The surface this binder covers on Type A flavoprotein FprA, from Methanosarcinales, is made mostly of loops. They display hydrophobic and amide side chains, with several lysines and an arginine nearby.

Target sequence: MAKLEIVYFSQLGHTKKMASAIAEGAGSKGVDTTIKPVSMLLSINEIEGTDAIAIGAPTQNSNIPRQVRTLLEKMEGLNLGGMPAAAFGSYGFSGEAPDMISDKLRSMGMDVVGVVRALKKPDETVLAECRKLGEELALKIEG

Starting design, a helical minibinder of 74 residues: QEPFEEDEEFDELADRLEERLEEVVREGARTGDLAEAYEFAREVFRILHPDWGEEELEETKRNYVEYIVRALQQ

Predicted complex (target, then binder):
């Protein structure tokens, strides 16, 4: 069965809610989806065994939070080229983190299919975009 | 699958704490004394993330308070 890994950092639950919506969208297409906070990732090898990945983080002071920056650095040691990927996250001020995550994923040769961001708490419009992103990830795995 | 009662409880608590935290930070920015804001932010994130260590708590509280202060100066 095709697998999607969603790894996120979230401080107020906003990015976590986006992760759940992405999983819902991918699950609607029959993809086996795992959602983990970055702190619960036991080994980078979990990412090596997946068919697609979505990485989420809120923007912290115009940057990606340290925990996700560390994850991305560890991913650089893997062979992830061509893997479908996505970035997402909430923001309160400037919202740079999802674009920065996307840039790093692309630098690893990954096929970034989309980026979704939410001002503070994601509303239903943003959650629908997250579900669509999950569907797009699923279709890329199957296609 | 079953409703996500724990997630709903987290969301409700986080919403209430976020609202109150914003109020405390705004008051501190107005008075020029953010000590209470930093202490409250730390406690909010400890409540919401009991498994976080000191480094995560300190980084997150600082980034959050700075975010609001910057927003108020816009």
């Amino acid at each position: 069965m095709a697998k999607l890994e969603i790894v996120y950092f979230s401080q107020l639950g906003h990015t976590k809610k986006m992760a759940s919506a992405i999983a819902e969208g991918a699950g609607s297409k029959g993809v086996d989806t795992t959602i983990k906070p970055v702190s619960m990732l036991l080994s980078i090898n979990e990412i090596e065994g997946t068919d697609a990945i979505a990485i989420g983080a809120p923007t912290q002071n115009s940057n990606i939070p340290r925990q996700v920056r560390t994850l991305l650095e560890k991913m650089e040691g893997l062979n992830l080229g061509g893997m479908p990927a996505a970035a997402f996250g909430s923001y309160g001020f400037s919202g740079e983190a999802p674009d920065m995550i996307s840039d790093k994923l692309r630098s690893m040769g990954m096929d970034v299919v989309g980026v979704v961001r939410a001002l503070k708490k994601p509303d239903e419009t943003v959650l629908a975009e997250c579900r669509k992103l999950g569907e797009e990830l699923a279709l890329k795995i199957e296609g | 699958q079953e409703p996500f009662e724990e997630d709903e409880e987290f969301d409700e608590l986080a919403d209430r704490l976020e609202e109150r935290l914003e109020e405390v930070v705004r008051e501190g920015a107005r008075t020029g004394d953010l000590a209470e804001a930093y202490e409250f932010a730390r406690e909010v994130f400890r409540i919401l993330h009991p498994d976080w260590g000191e480094e995560e708590l300190e980084e997150t509280k600082r980034n959050y308070v700075e975010y609001i202060v910057r927003a108020l100066q816009q």

All structures and outcomes here are computed predictions, not laboratory measurements. Each candidate makes one swap in the template, meaning the best design so far.

The first candidate carries W52F and is predicted to underperform the template. Binder Trp52, in the loop before helix 3, rests against target Phe9 and Gln11. With phenylalanine, the binder cannot be placed reliably on the target, which suggests that a smaller aromatic ring is not enough.

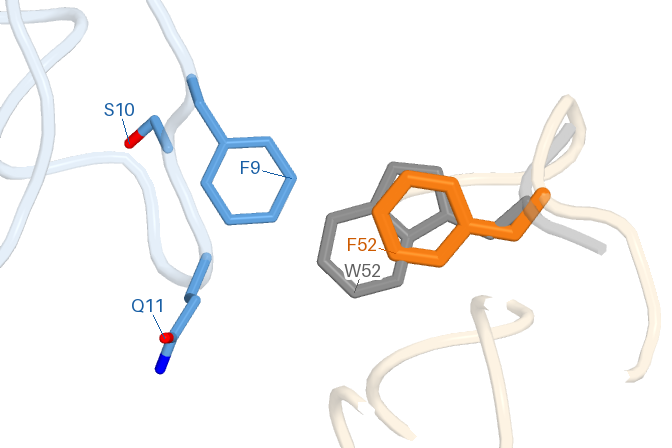
W52F, with the old side chain in gray, the new one in orange, and target Phe9, Ser10 and Gln11 in blue. The close-ups each come from a single predicted structure, whose polar contacts are dashed; the discussion ignores those that don't recur across predictions.

There is reason to expect that R70K, in helix 3, makes binding neither stronger nor weaker. The arginine only grazes target Asn61, whereas lysine lies against it and forms a hydrogen bond. However, binder Asn63 loses its own bond to that residue and binder Glu56 lets go of target Gln67, perhaps cancelling the gain. The template keeps arginine.

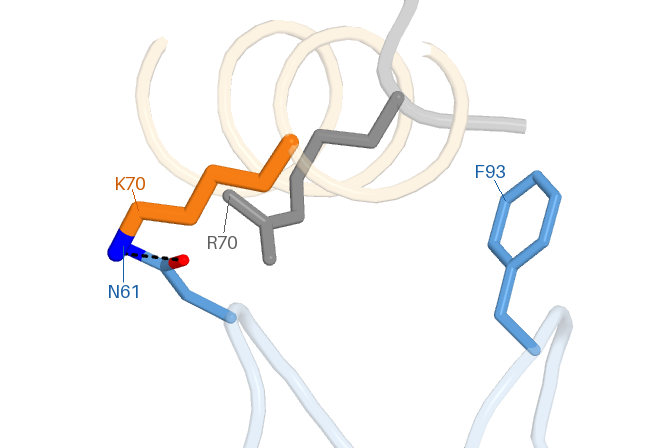
R70K beside target Asn61 and Phe93.

With E18M, in helix 1, predicted affinity falls sharply. The glutamate leans on target Leu12 and hydrogen-bonds to target His14; with methionine, no dependable arrangement of the complex emerges. Methionine offers hydrophobic length but no carboxylate, so the missing polar bond is a plausible cause.

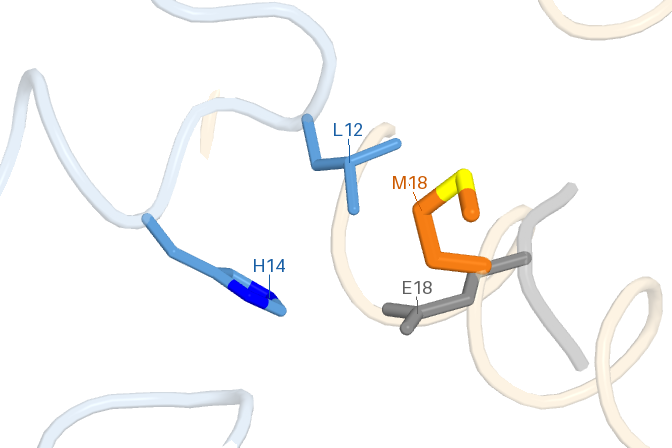
E18M with target Leu12 and His14.

With Y67D in place, the binder is predicted to outperform the template by a wide margin. In helix 3, the tyrosine lies against target Gly92 and Phe93 and hydrogen-bonds to the glycine's backbone. Aspartate bonds to the backbone of target Asn61 instead, while binder Glu56 stops packing against target Gln67. A short hydrogen-bond acceptor may fit these loops better than a bulky ring. This candidate becomes the template.

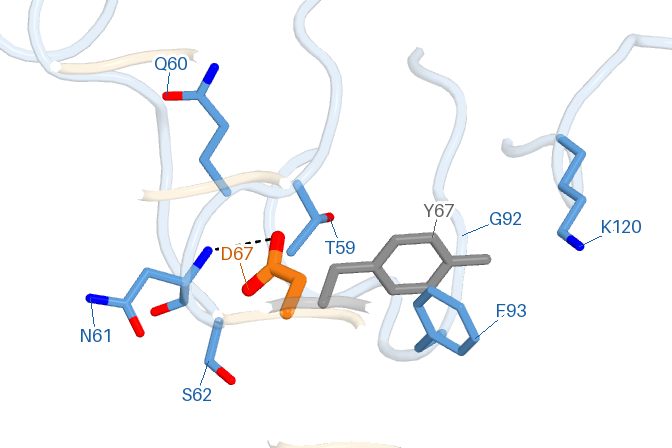
Y67D among target residues including Asn61, Gly92 and Phe93.

The swap E56T, also in helix 3, is expected to strengthen binding. Threonine preserves the glutamate's hydrogen bond to target Gln67 and adds contact with target Phe9. Its hydroxyl and methyl groups probably suit a spot where an amide and an aromatic ring are neighbors. E56T joins Y67D in the template.

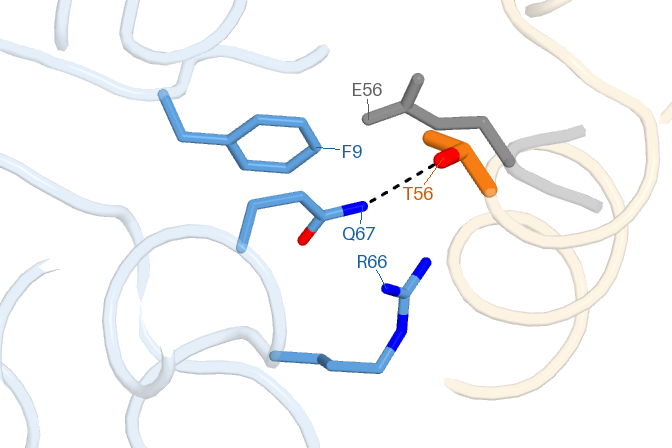
E56T with target Phe9, Arg66 and Gln67.

With Y64F, modelled affinity stays where it was. Either ring reaches from helix 3 to target Leu12, so the tyrosine's hydroxyl appears dispensable. A tie leaves the template unchanged.

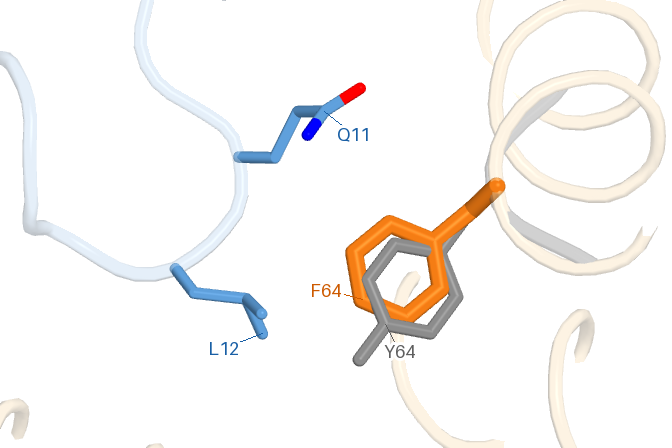
Y64F next to target Gln11 and Leu12.

Carrying D15E in helix 1, the binder matches the template in the predictions. Both acids form a salt bridge with target Lys121, whose flexible side chain can presumably accommodate the extra methylene group. Aspartate stays.

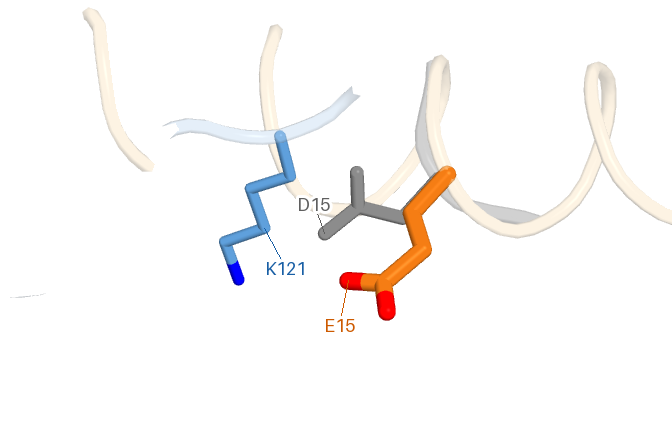
D15E and target Lys121.

There is reason to expect that Y64R weakens binding. Arginine still touches target Leu12, as tyrosine does, but binder Ala71 loses contact with target Phe93. Since phenylalanine is tolerated here, a neutral aromatic face seems a better partner for the leucine than a flexible, charged chain.

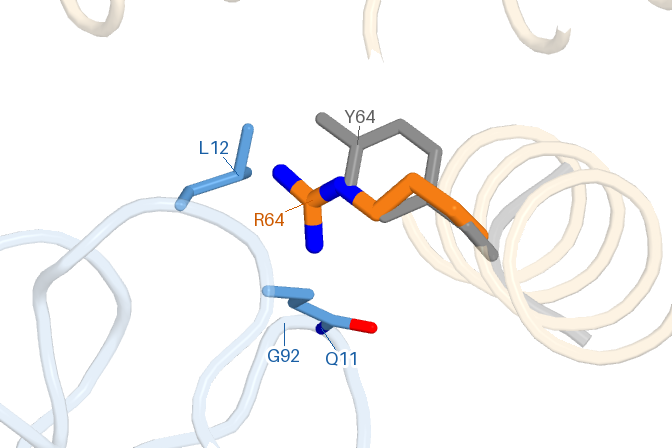
Y64R with target Gln11, Leu12 and Gly92.

With E9A, computed affinity holds level. Neither glutamate nor alanine at this helix 1 position makes lasting contact with the target. Binder Phe10 slips off target Leu12 at no evident cost, and the swap is not kept.

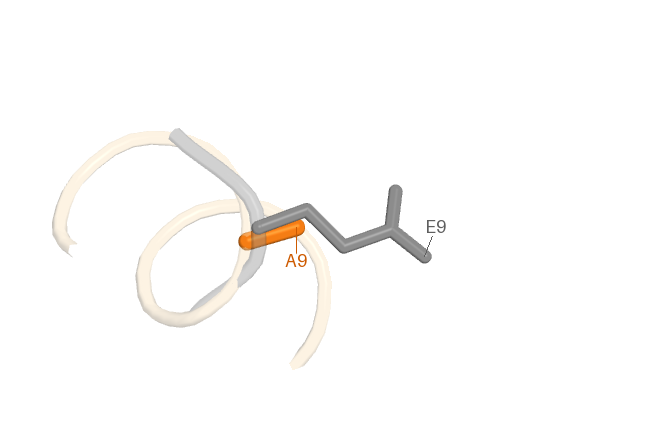
E9A, with no target residue near enough to draw.

With A71Q in helix 3, the binder is predicted to do about as well as the template. Glutamine meets target Phe93 just as alanine does, and binder Asn63 gains a hydrogen bond to target Asn61. An extra bond need not help, since polar groups must give up water to form it. Alanine remains.

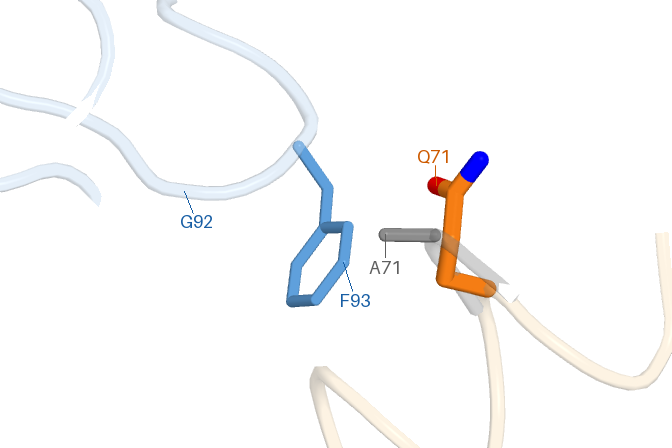
A71Q beside target Gly92 and Phe93.

R70W is expected to leave binding much as it is. In the current template, binder Arg70 sits against target Asn61 and hydrogen-bonds to it, while tryptophan finds no consistent partner. The tie suggests that these contacts contribute little overall, and the template stands.

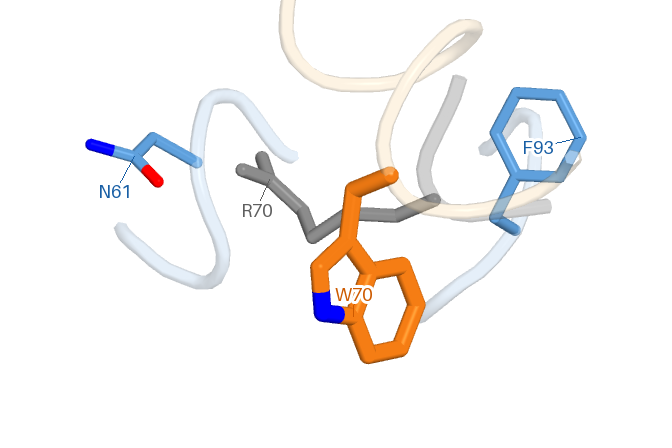
R70W with target Asn61 and Phe93.

With N63A, in helix 3, predicted affinity rises. Alanine gives up the asparagine's hydrogen bond to target Gln60 but still nestles against that residue. Elsewhere, binder Thr56 gains a hydrogen bond to target Arg66, and binder Trp52 loses touch with target Gln11. The smaller side chain may let the helix settle more comfortably, and alanine also favors helical structure more than asparagine does. N63A is carried forward.

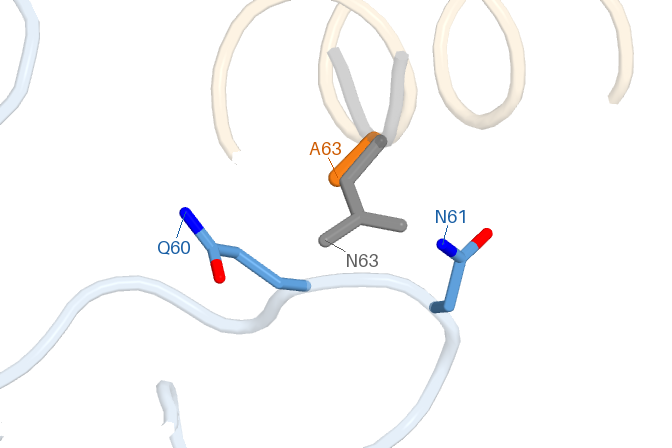
N63A next to target Gln60 and Asn61.

With R70K placed in this updated template, the binder is predicted to perform about the same. Arginine and lysine each hydrogen-bond to target Asn61 and lie along target Phe93, so the two long, basic side chains look interchangeable. Arginine is retained.

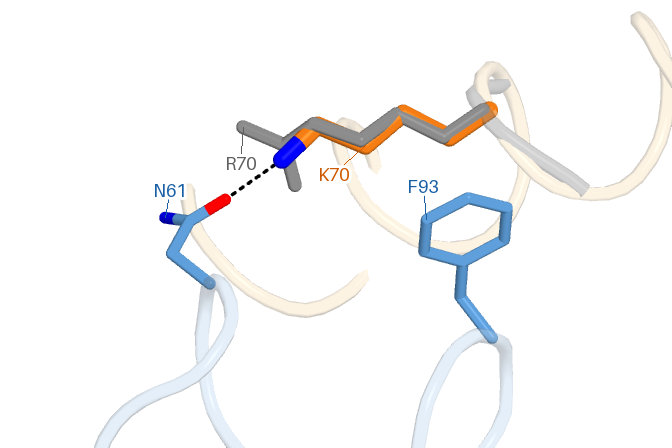
R70K shown with target Asn61 and Phe93.

There is reason to expect that R46K, in helix 2, neither strengthens nor weakens binding. Neither side chain engages the target steadily. The salt bridge from binder Asp11 to target Lys17 disappears, hinting that this pair is not essential. The swap is set aside.

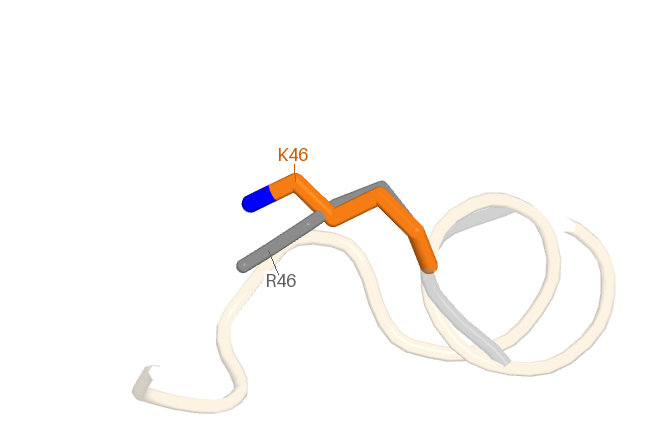
R46K, with no target residue within drawing range.

With D7E, in helix 1, modelled affinity is essentially unchanged. Aspartate forms a salt bridge with target Lys16, while glutamate merely brushes target Lys17 and Ser20. Binder Thr56 also loses its bond to target Arg66. The contacts do not explain why these losses are tolerated. The template keeps aspartate.

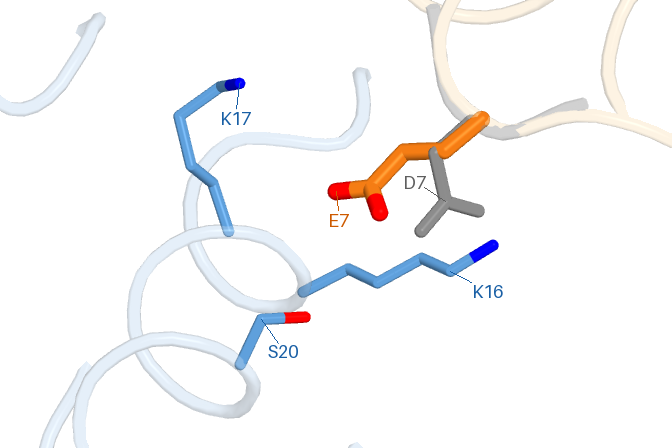
D7E near target Lys16, Lys17 and Ser20.

With W52L in place, the binder is predicted to fall far short of the template. Tryptophan rests on target Phe9, but leucine makes no persistent contact. Binder Asp7, Phe10 and Glu55 also lose interactions with target Lys16, Leu12 and Arg66, respectively. New packing of binder Asp15 against target Lys121, and of binder Ile68 against target Phe93, evidently does not compensate. Together with W52F, this suggests that the loop needs the reach of tryptophan's broad ring system.

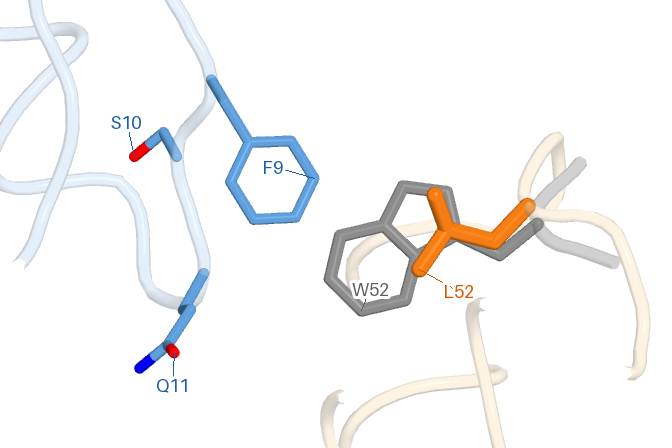
W52L with target Phe9, Ser10 and Gln11.

The best design combines Y67D, E56T and N63A. Its interface is modelled with confidence, and it is predicted to bind far better than the starting design.

Final sequence: QEPFEEDEEFDELADRLEERLEEVVREGARTGDLAEAYEFAREVFRILHPDWGEETLEETKRAYVEDIVRALQQ

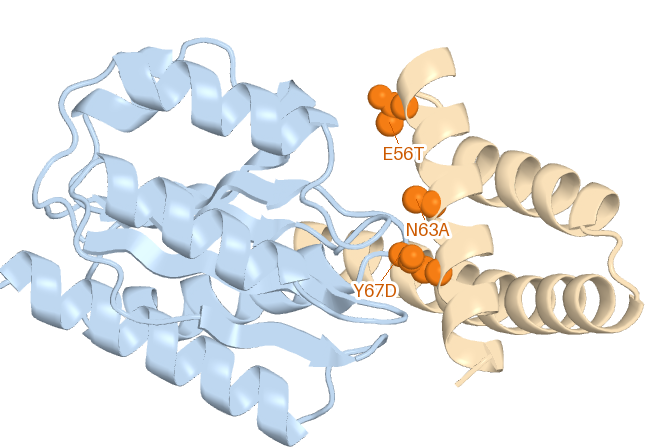
The whole final complex, with the target in pale blue, the binder in pale orange, and the side chains changed by E56T, N63A and Y67D as orange spheres.

Against this target, the predictions favor keeping two apparent anchors: binder Trp52 on target Phe9, and binder Glu18 against target Leu12 and His14. Along helix 3, they favor compact side chains at three positions. Aspartate at 67, the largest gain, bonds to the backbone of target Asn61; threonine at 56 serves both target Phe9 and Gln67; and alanine at 63 fits against target Gln60. Binder position 64 does well with either tyrosine or phenylalanine against target Leu12.

Around these positions, acidic binder residues pair with the target's lysines and Arg66, although the bridges to target Lys16 and Lys17 each seem expendable. Binder positions 7, 9, 15, 46, 70 and 71 tolerate the swaps tried without benefiting. The predictions argue against shrinking binder Trp52 to phenylalanine or leucine, trading the acid at 18 for methionine, putting arginine at 64, or leaving a bulky tyrosine at 67.